The target is a transcriptional regulator from Ligilactobacillus murinus.

Target sequence: MSNERDPLFMICPFTTTSRVVSGKWAVLVLFFLKDGPKRFGQLKKLLPDIAETTLTKQLRQLEKDKLIKRQVYPEVPPRVEYYLSPQGEAFKKVLDSIEEWGTNYIKYLQQTDN

Starting nanobody (numbered sequentially along the chain, as is the target): QVQLVESGGGSAQPGGSLRLSCAVSGSIFLINSMGWFRQAPGKQRELVARIRPLADKINYADSVKGRFTISRDNGWNTVYLQSNSLKPEDSAVYYCNVEAVPRKKLENEDYWGQGTQVTVSS

Co-folded model of the target and the binder:
Amino acid sequence: MSNERDPLFMICPFTTTSRVVSGKWAVLVLFFLKDGPKRFGQLKKLLPDIAETTLTKQLRQLEKDKLIKRQVYPEVPPRVEYYLSPQGEAFKKVLDSIEEWGTNYIKYLQQTDN
Amino acid sequence: QVQLVESGGGSAQPGGSLRLSCAVSGSIFLINSMGWFRQAPGKQRELVARIRPLADKINYADSVKGRFTISRDNGWNTVYLQSNSLKPEDSAVYYCNVEAVPRKKLENEDYWGQGTQVTVSS
Repeated sequence: MSNERDPLFMICPFTTTSRVVSGKWAVLVLFFLKDGPKRFGQLKKLLPDIAETTLTKQLRQLEKDKLIKRQVYPEVPPRVEYYLSPQGEAFKKVLDSIEEWGTNYIKYLQQTDN
Repeated sequence: QVQLVESGGGSAQPGGSLRLSCAVSGSIFLINSMGWFRQAPGKQRELVARIRPLADKINYADSVKGRFTISRDNGWNTVYLQSNSLKPEDSAVYYCNVEAVPRKKLENEDYWGQGTQVTVSS
């Protein structure tokens, strides 16, 4: 195995979830897919400072983890869209909880700097 | 609905200073850029200074480097431009610009203030 494995992956729910949504971009990409399918260019426009190679890697990993799906439409040129899988749709509740807690936490942090 | 309210413009003598402020309101999910542009009569609007939070970058036009400083509050509700060592060439209408994704509509959009006049005379 060329890559390290988390020994608690598929055993501990917190560790399993953390690995799946790790990094700066995973949660943001999932959030932007809440409203429906998007093409690579649409995601890049929402997150203009993400490098294209980073977005590609992020999408590939989310697809590998079965949180999103990739659909190719046979147009000229082909249109490729990304959308939430059934497990990604179920993750919306987690996103809502993160947003609620995070919003209050941000307010707390902003008040302590005054 | 994102709203930008600019303040701090006006007149200054050469070598003087002005501090521009831009208050940002509305339900914003993500800020991709905050900054200032300016436009003098008969010229194109040009970038003055910009913060890109996710890139962790600040950019300045060459003409203002070392003289102007962009900053913001911790909450990203206000962006500031401290404009020191002002020159007559800095006279322009200064526009606050925010590139952001509003919470209600997940599209990255540009928002502009109405502009504030900066006039530098001797």

All structures and effects on binding described here are a model's predictions, plausible but unmeasured.

## Mutant 1: P53V, R103P and L106G

The predicted affinity of the P53V/R103P/L106G mutant is far lower than that of the starting design, the initial running best. In the binder's CDR3, R103 originally forms a salt bridge with target E99 and L106 rests against target F31 and F32, while P53 in CDR2 has no stable contact. The mutant cannot be placed reliably. Losing both a charge pair and a hydrophobic contact may be responsible, but the three effects cannot be separated.

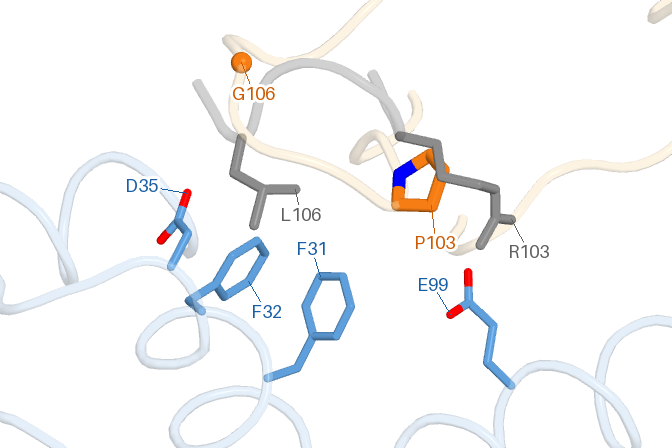
L106G and R103P near target F31, F32, D35 and E99, with old side chains in gray, new ones in orange and target residues in blue. The close-ups each come from a single predicted structure, whose polar contacts are dashed; a bond that most other predictions lack is treated as absent in the text.

## Mutant 2: L30F

The L30F mutant is predicted to bind less strongly than the running best. Binder L30, in CDR1, lies against target F32, and with phenylalanine there the model finds no convincing arrangement. Both residues are hydrophobic, so the site may be sensitive to shape.

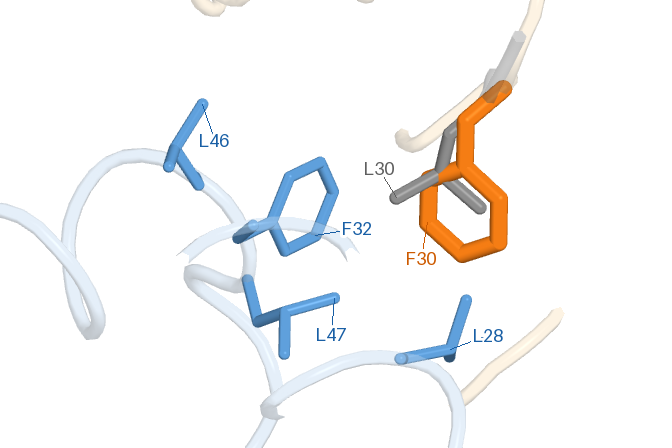
L30F beside target L28, F32, L46 and L47.

## Mutant 3: R103P

After R103P alone, the binder is expected to hold the target more loosely than the running best does. Proline cannot replace arginine's salt bridge to target E99, and it also constrains the backbone. The binding mode becomes uncertain.

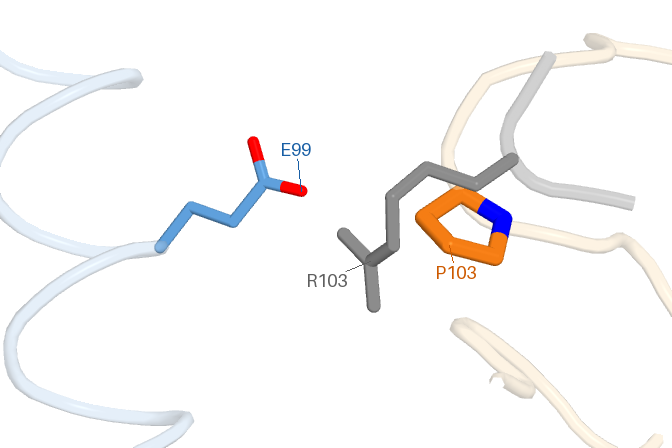
R103P and target E99.

## Mutant 4: R52I, L54D and V101L

With R52I, L54D and V101L, predicted affinity falls steeply. In the running best, binder R52 pairs with target D49, binder L54 touches target W25 and hydrogen-bonds through its backbone to target K24, and binder V101 meets target F32 and L46. No dependable complex emerges for the mutant. Removing a salt bridge and placing a carboxylate against tryptophan are both plausible costs, though neither is isolated.

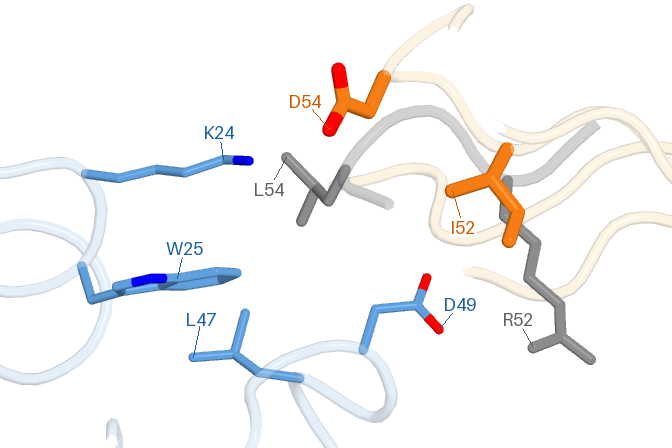
L54D and R52I, overlaid on the earlier pose, with target K24, W25, L47 and D49.

## Mutant 5: E99F and R103P

For the E99F/R103P mutant, we would expect binding far weaker than the running best's. The binder's own E99, in CDR3, only grazes target P48, while R103P again removes the bridge to target E99. The result is worse than for R103P alone, suggesting an added cost from the bulky phenylalanine, but there is no reliable structure to show why.

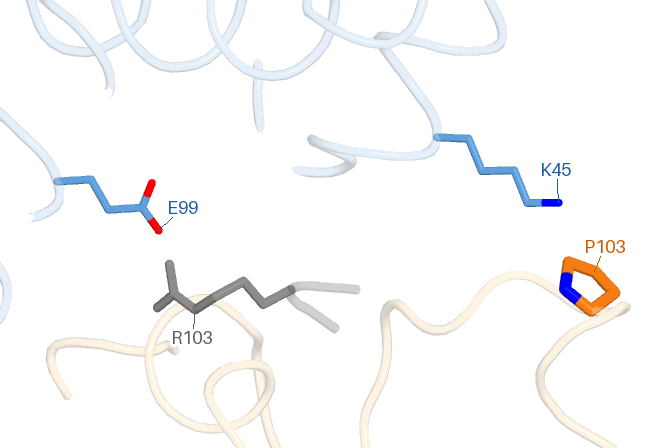
R103P, superimposed on the earlier pose, with target K45 and E99.

## Mutant 6: A55I, E99K and R103L

Upon A55I, E99K and R103L, the complex is predicted to form less readily. Binder I55, in CDR2, touches target D49 as alanine did, and binder K99 has no lasting partner. Binder L103 merely brushes target E99, and binder V101 loses target L46. The missing salt bridge is a likely contributor.

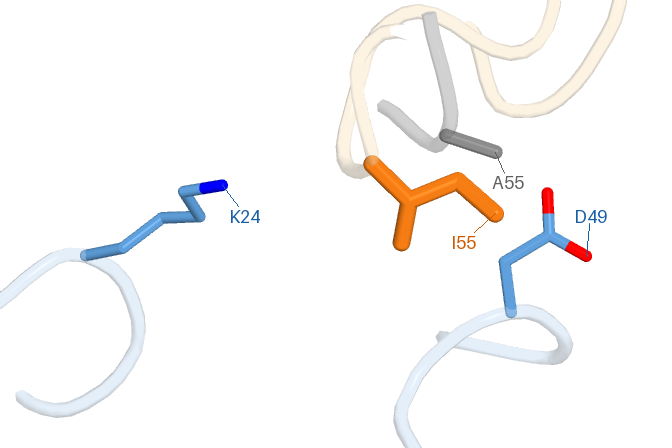
A55I beside target K24 and D49.

## Mutant 7: A55E, R103L and K104S

The modelled affinity of the A55E/R103L/K104S mutant is far below that of the running best. Binder K104 has no steady contact to lose, but A55E puts a negative charge where alanine touches target D49, and R103L removes the partner of target E99. Either could explain why the model no longer settles on a position.

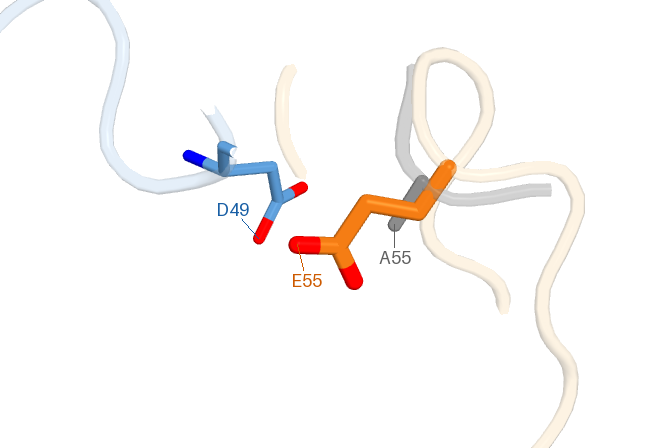
A55E, placed on the earlier pose, with target D49.

## Mutant 8: R103I

The R103I mutant is predicted to bind much less strongly than the running best. Isoleucine offers neither the reach nor the charge with which arginine engages target E99, and no credible complex is obtained.

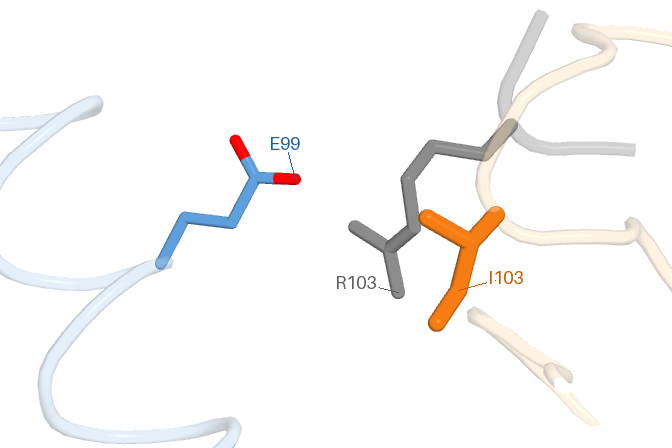
R103I and target E99.

## Mutant 9: R103L

After R103L alone, the binder's predicted hold on the target is far looser, and its placement is doubtful. Proline, isoleucine and leucine all fall short of arginine, which points to the salt bridge with target E99 as the important feature. The contacts do not explain why R103L costs less in mutant 6.

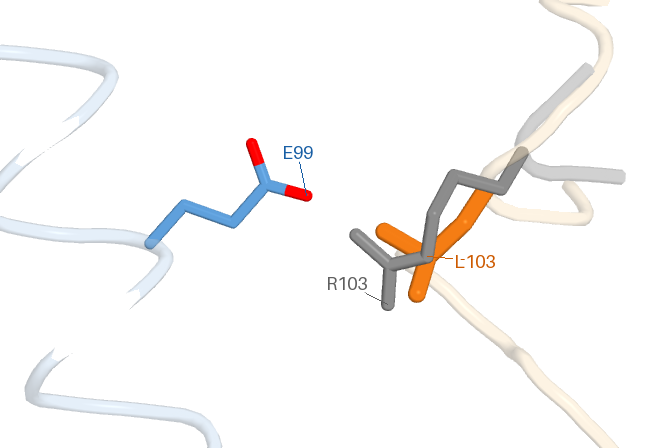
R103L and target E99.

## Mutant 10: N108L

With N108L, computed affinity drops sharply. Binder N108, in CDR3, hydrogen-bonds to the backbone of target K45. Leucine is similar in size but its side chain cannot form that bond, which probably explains why the mutant lacks a well-defined binding mode.

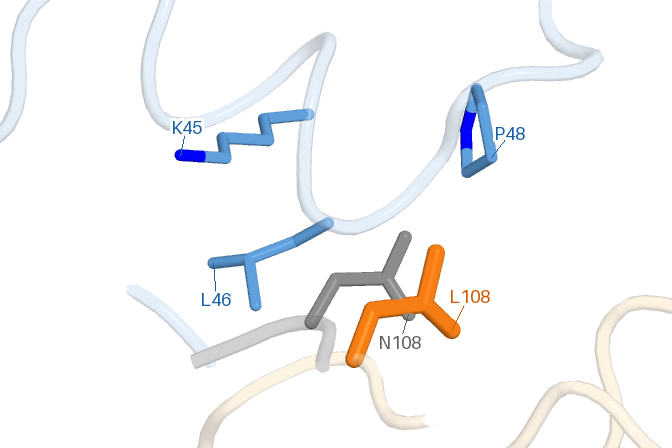
N108L near target K45, L46 and P48.

## Mutant 11: L30P

For L30P, we would expect much weaker binding than for the running best. Proline shortens the side chain that reaches target F32 and may distort CDR1; no trustworthy structure results. Together with L30F, this suggests that hydrophobicity alone is insufficient at binder position 30.

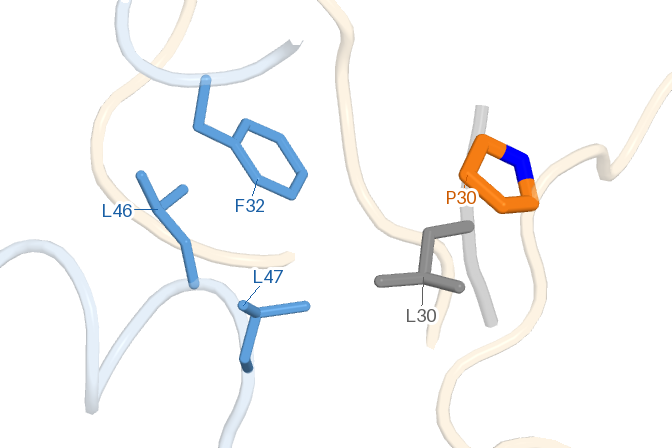
L30P beside target F32, L46 and L47.

## Mutant 12: R52K, A55I and K105R

Upon R52K, A55I and K105R, the complex is predicted to form more readily, and this mutant becomes the running best. Binder K52 preserves the salt bridge to target D49, while I55 touches D49 and now also reaches target W25. Binder R105, like the lysine it replaces, has no stable contact, and binder V101 loses target L46. The added hydrophobic packing is a reasonable explanation, although A55I is not isolated and makes no W25 contact in mutant 6.

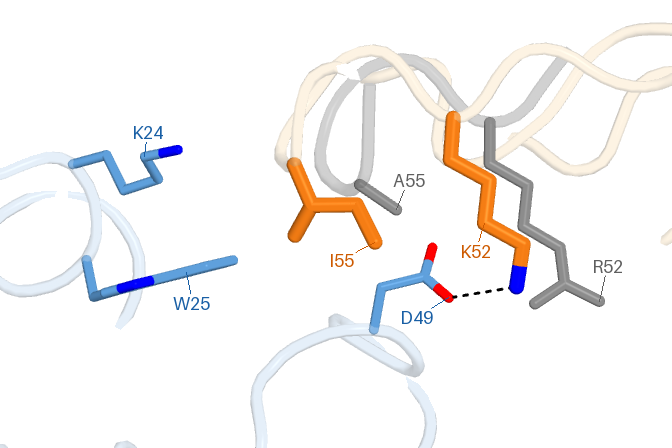
A55I and R52K with target K24, W25 and D49.

## Mutant 13: L106K

The predicted affinity of the L106K mutant is far lower than that of the new running best. A charged lysine replaces the binder leucine lying against target F31 and F32, and the model cannot place the binder with confidence. This aromatic surface presumably compensates poorly for removing the charge from water.

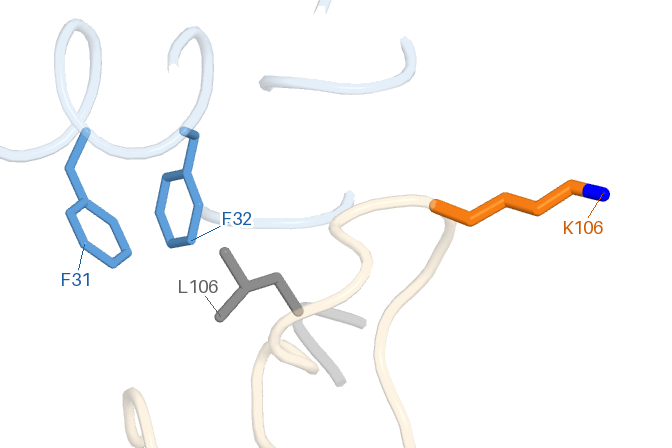
L106K, overlaid on the earlier pose, with target F31 and F32.

## Mutant 14: F29S, L30A and L54A

The F29S/L30A/L54A mutant is expected to bind far less strongly. In the running best, binder F29 covers target L28, F31 and F32, binder L30 adjoins F32, and binder L54 meets target W25. Shrinking all three leaves no convincing complex, probably because so much hydrophobic packing disappears at once.

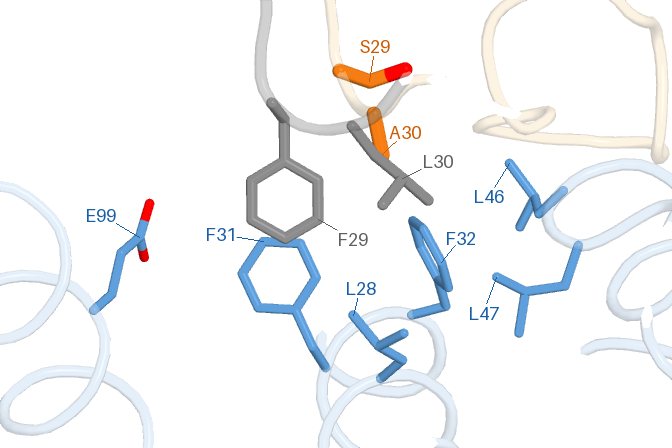
F29S and L30A, superimposed on the earlier pose, with target L28, F31, F32, L46, L47 and E99.

## Mutant 15: F29W, N32H and L106I

After F29W, N32H and L106I, the binder is predicted to hold the target more loosely than the running best does. Binder W29 keeps target F31 but trades L28 and F32 for target E99. Binder H32 retains asparagine's hydrogen bond to the backbone of target L46 and its contact with P48, and adds L47. Binder I106 keeps target F31 and F32 and adds D35 and L46, while binder I55 loses target W25. The new contacts may be poor substitutes, since some set hydrophobic side chains against acidic ones.

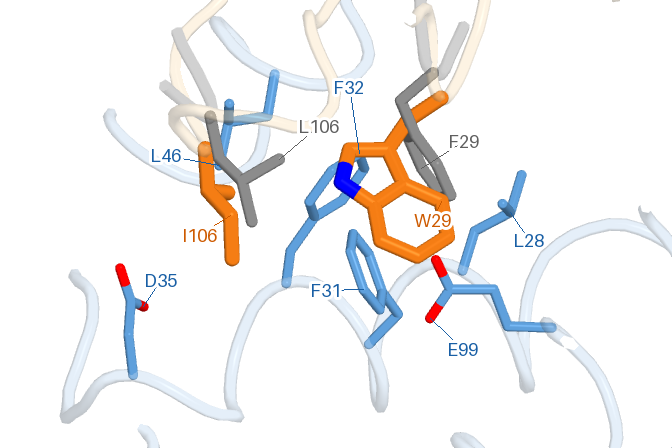
L106I and F29W with target L28, F31, F32, D35, L46 and E99.

## Mutant 16: S33R and E99A

With S33R and E99A, predicted affinity rises, and both mutations pass into the running best. In CDR1, binder S33 has no steady partner, whereas R33 forms a salt bridge with target D49, joining binder K52. Binder A99 gives up only a marginal contact with target P48. The new bridge and the removal of a nearby negative charge could each help.

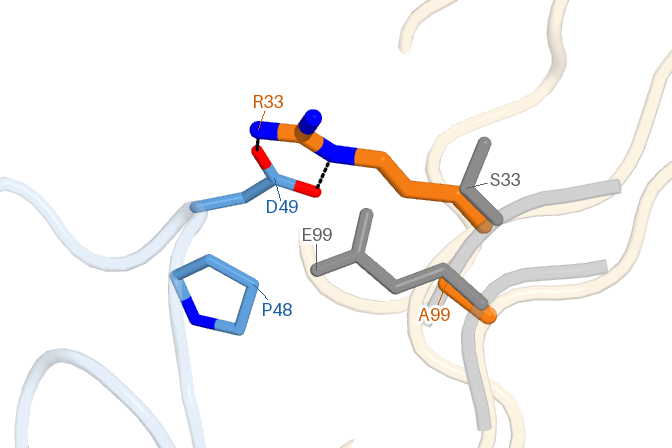
S33R and E99A near target P48 and D49.

## Mutant 17: P102L

For P102L, we would expect stronger binding than for the running best, and the mutation is carried forward. Neither residue at this CDR3 position steadily touches the target. Instead, neighboring binder R103 gains packing against target F31 and E99, while approaching the like-charged target K34. Binder F29 loses target L28, and binder V101 and L106 lose target F32. Removing proline may let the loop reseat itself, but these mixed changes do not clearly explain the gain.

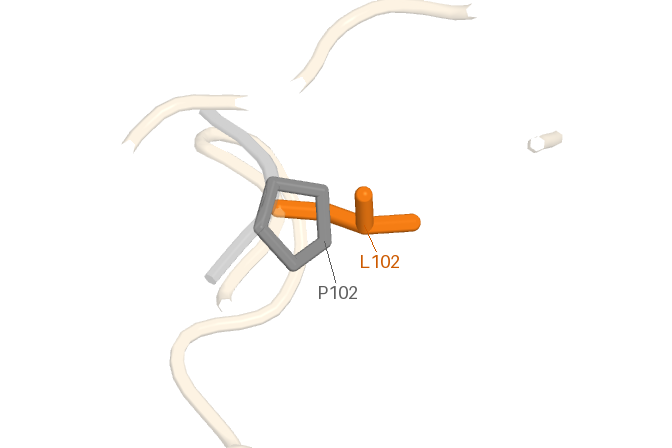
P102L, with no target residue close enough to be drawn.

## Mutant 18: L30R and N108D

Upon L30R and N108D, the complex is predicted to form much less readily. Arginine brings a charge to the binder's contact with target F32, and aspartate lacks the amide that probably donates binder N108's hydrogen bond to the target K45 backbone. The mutant has no reliable placement, and either change could be responsible.

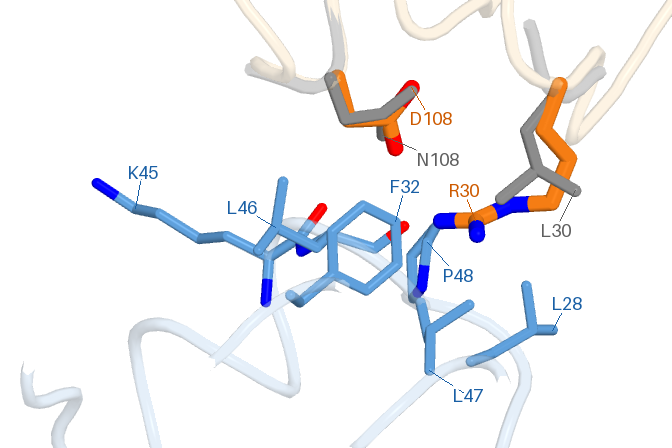
L30R and N108D, placed on the earlier pose, with target L28, F32, K45, L46, L47 and P48.

## The final design and the target's preferences

The best design overall is mutant 17, which carries S33R, R52K, A55I, E99A, P102L and K105R. It is predicted to bind far better than the starting design, although its interface is modelled with only moderate confidence.

Final sequence: QVQLVESGGGSAQPGGSLRLSCAVSGSIFLINRMGWFRQAPGKQRELVARIKPLIDKINYADSVKGRFTISRDNGWNTVYLQSNSLKPEDSAVYYCNVAAVLRKRLENEDYWGQGTQVTVSS

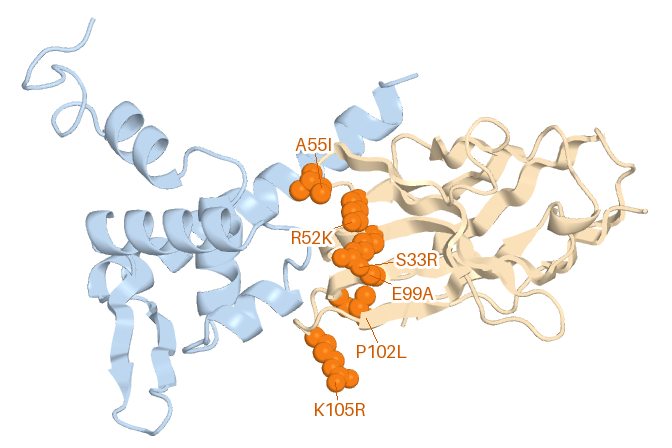
The whole final complex, with the target in pale blue, the binder in pale orange and side chains that differ from the start as orange spheres.

The predictions favor hydrophobic side chains of suitable shape against the target's helical aromatics: binder F29 and L106 on F31, L30 on F32, and L54 and I55 on W25. They also favor positive charges facing the target's acids, with binder R103 at E99 and binder R33 and K52 at D49. Binder N32 and N108 supply hydrogen bonds to the target backbone at L46 and K45, and the backbone of binder L54 bonds to target K24. In the final model, framework N74 also touches target D113, a contact that no mutation tests.

The clearest changes to avoid are uncharged replacements for binder R103, phenylalanine or proline at position 30, lysine at 106 and leucine at 108. Shrinking the hydrophobic contacts or adding acids near target W25 and D49 also appears unfavorable, though only in combined mutants. Beyond the direct contacts, the predictions prefer leucine to proline at binder position 102.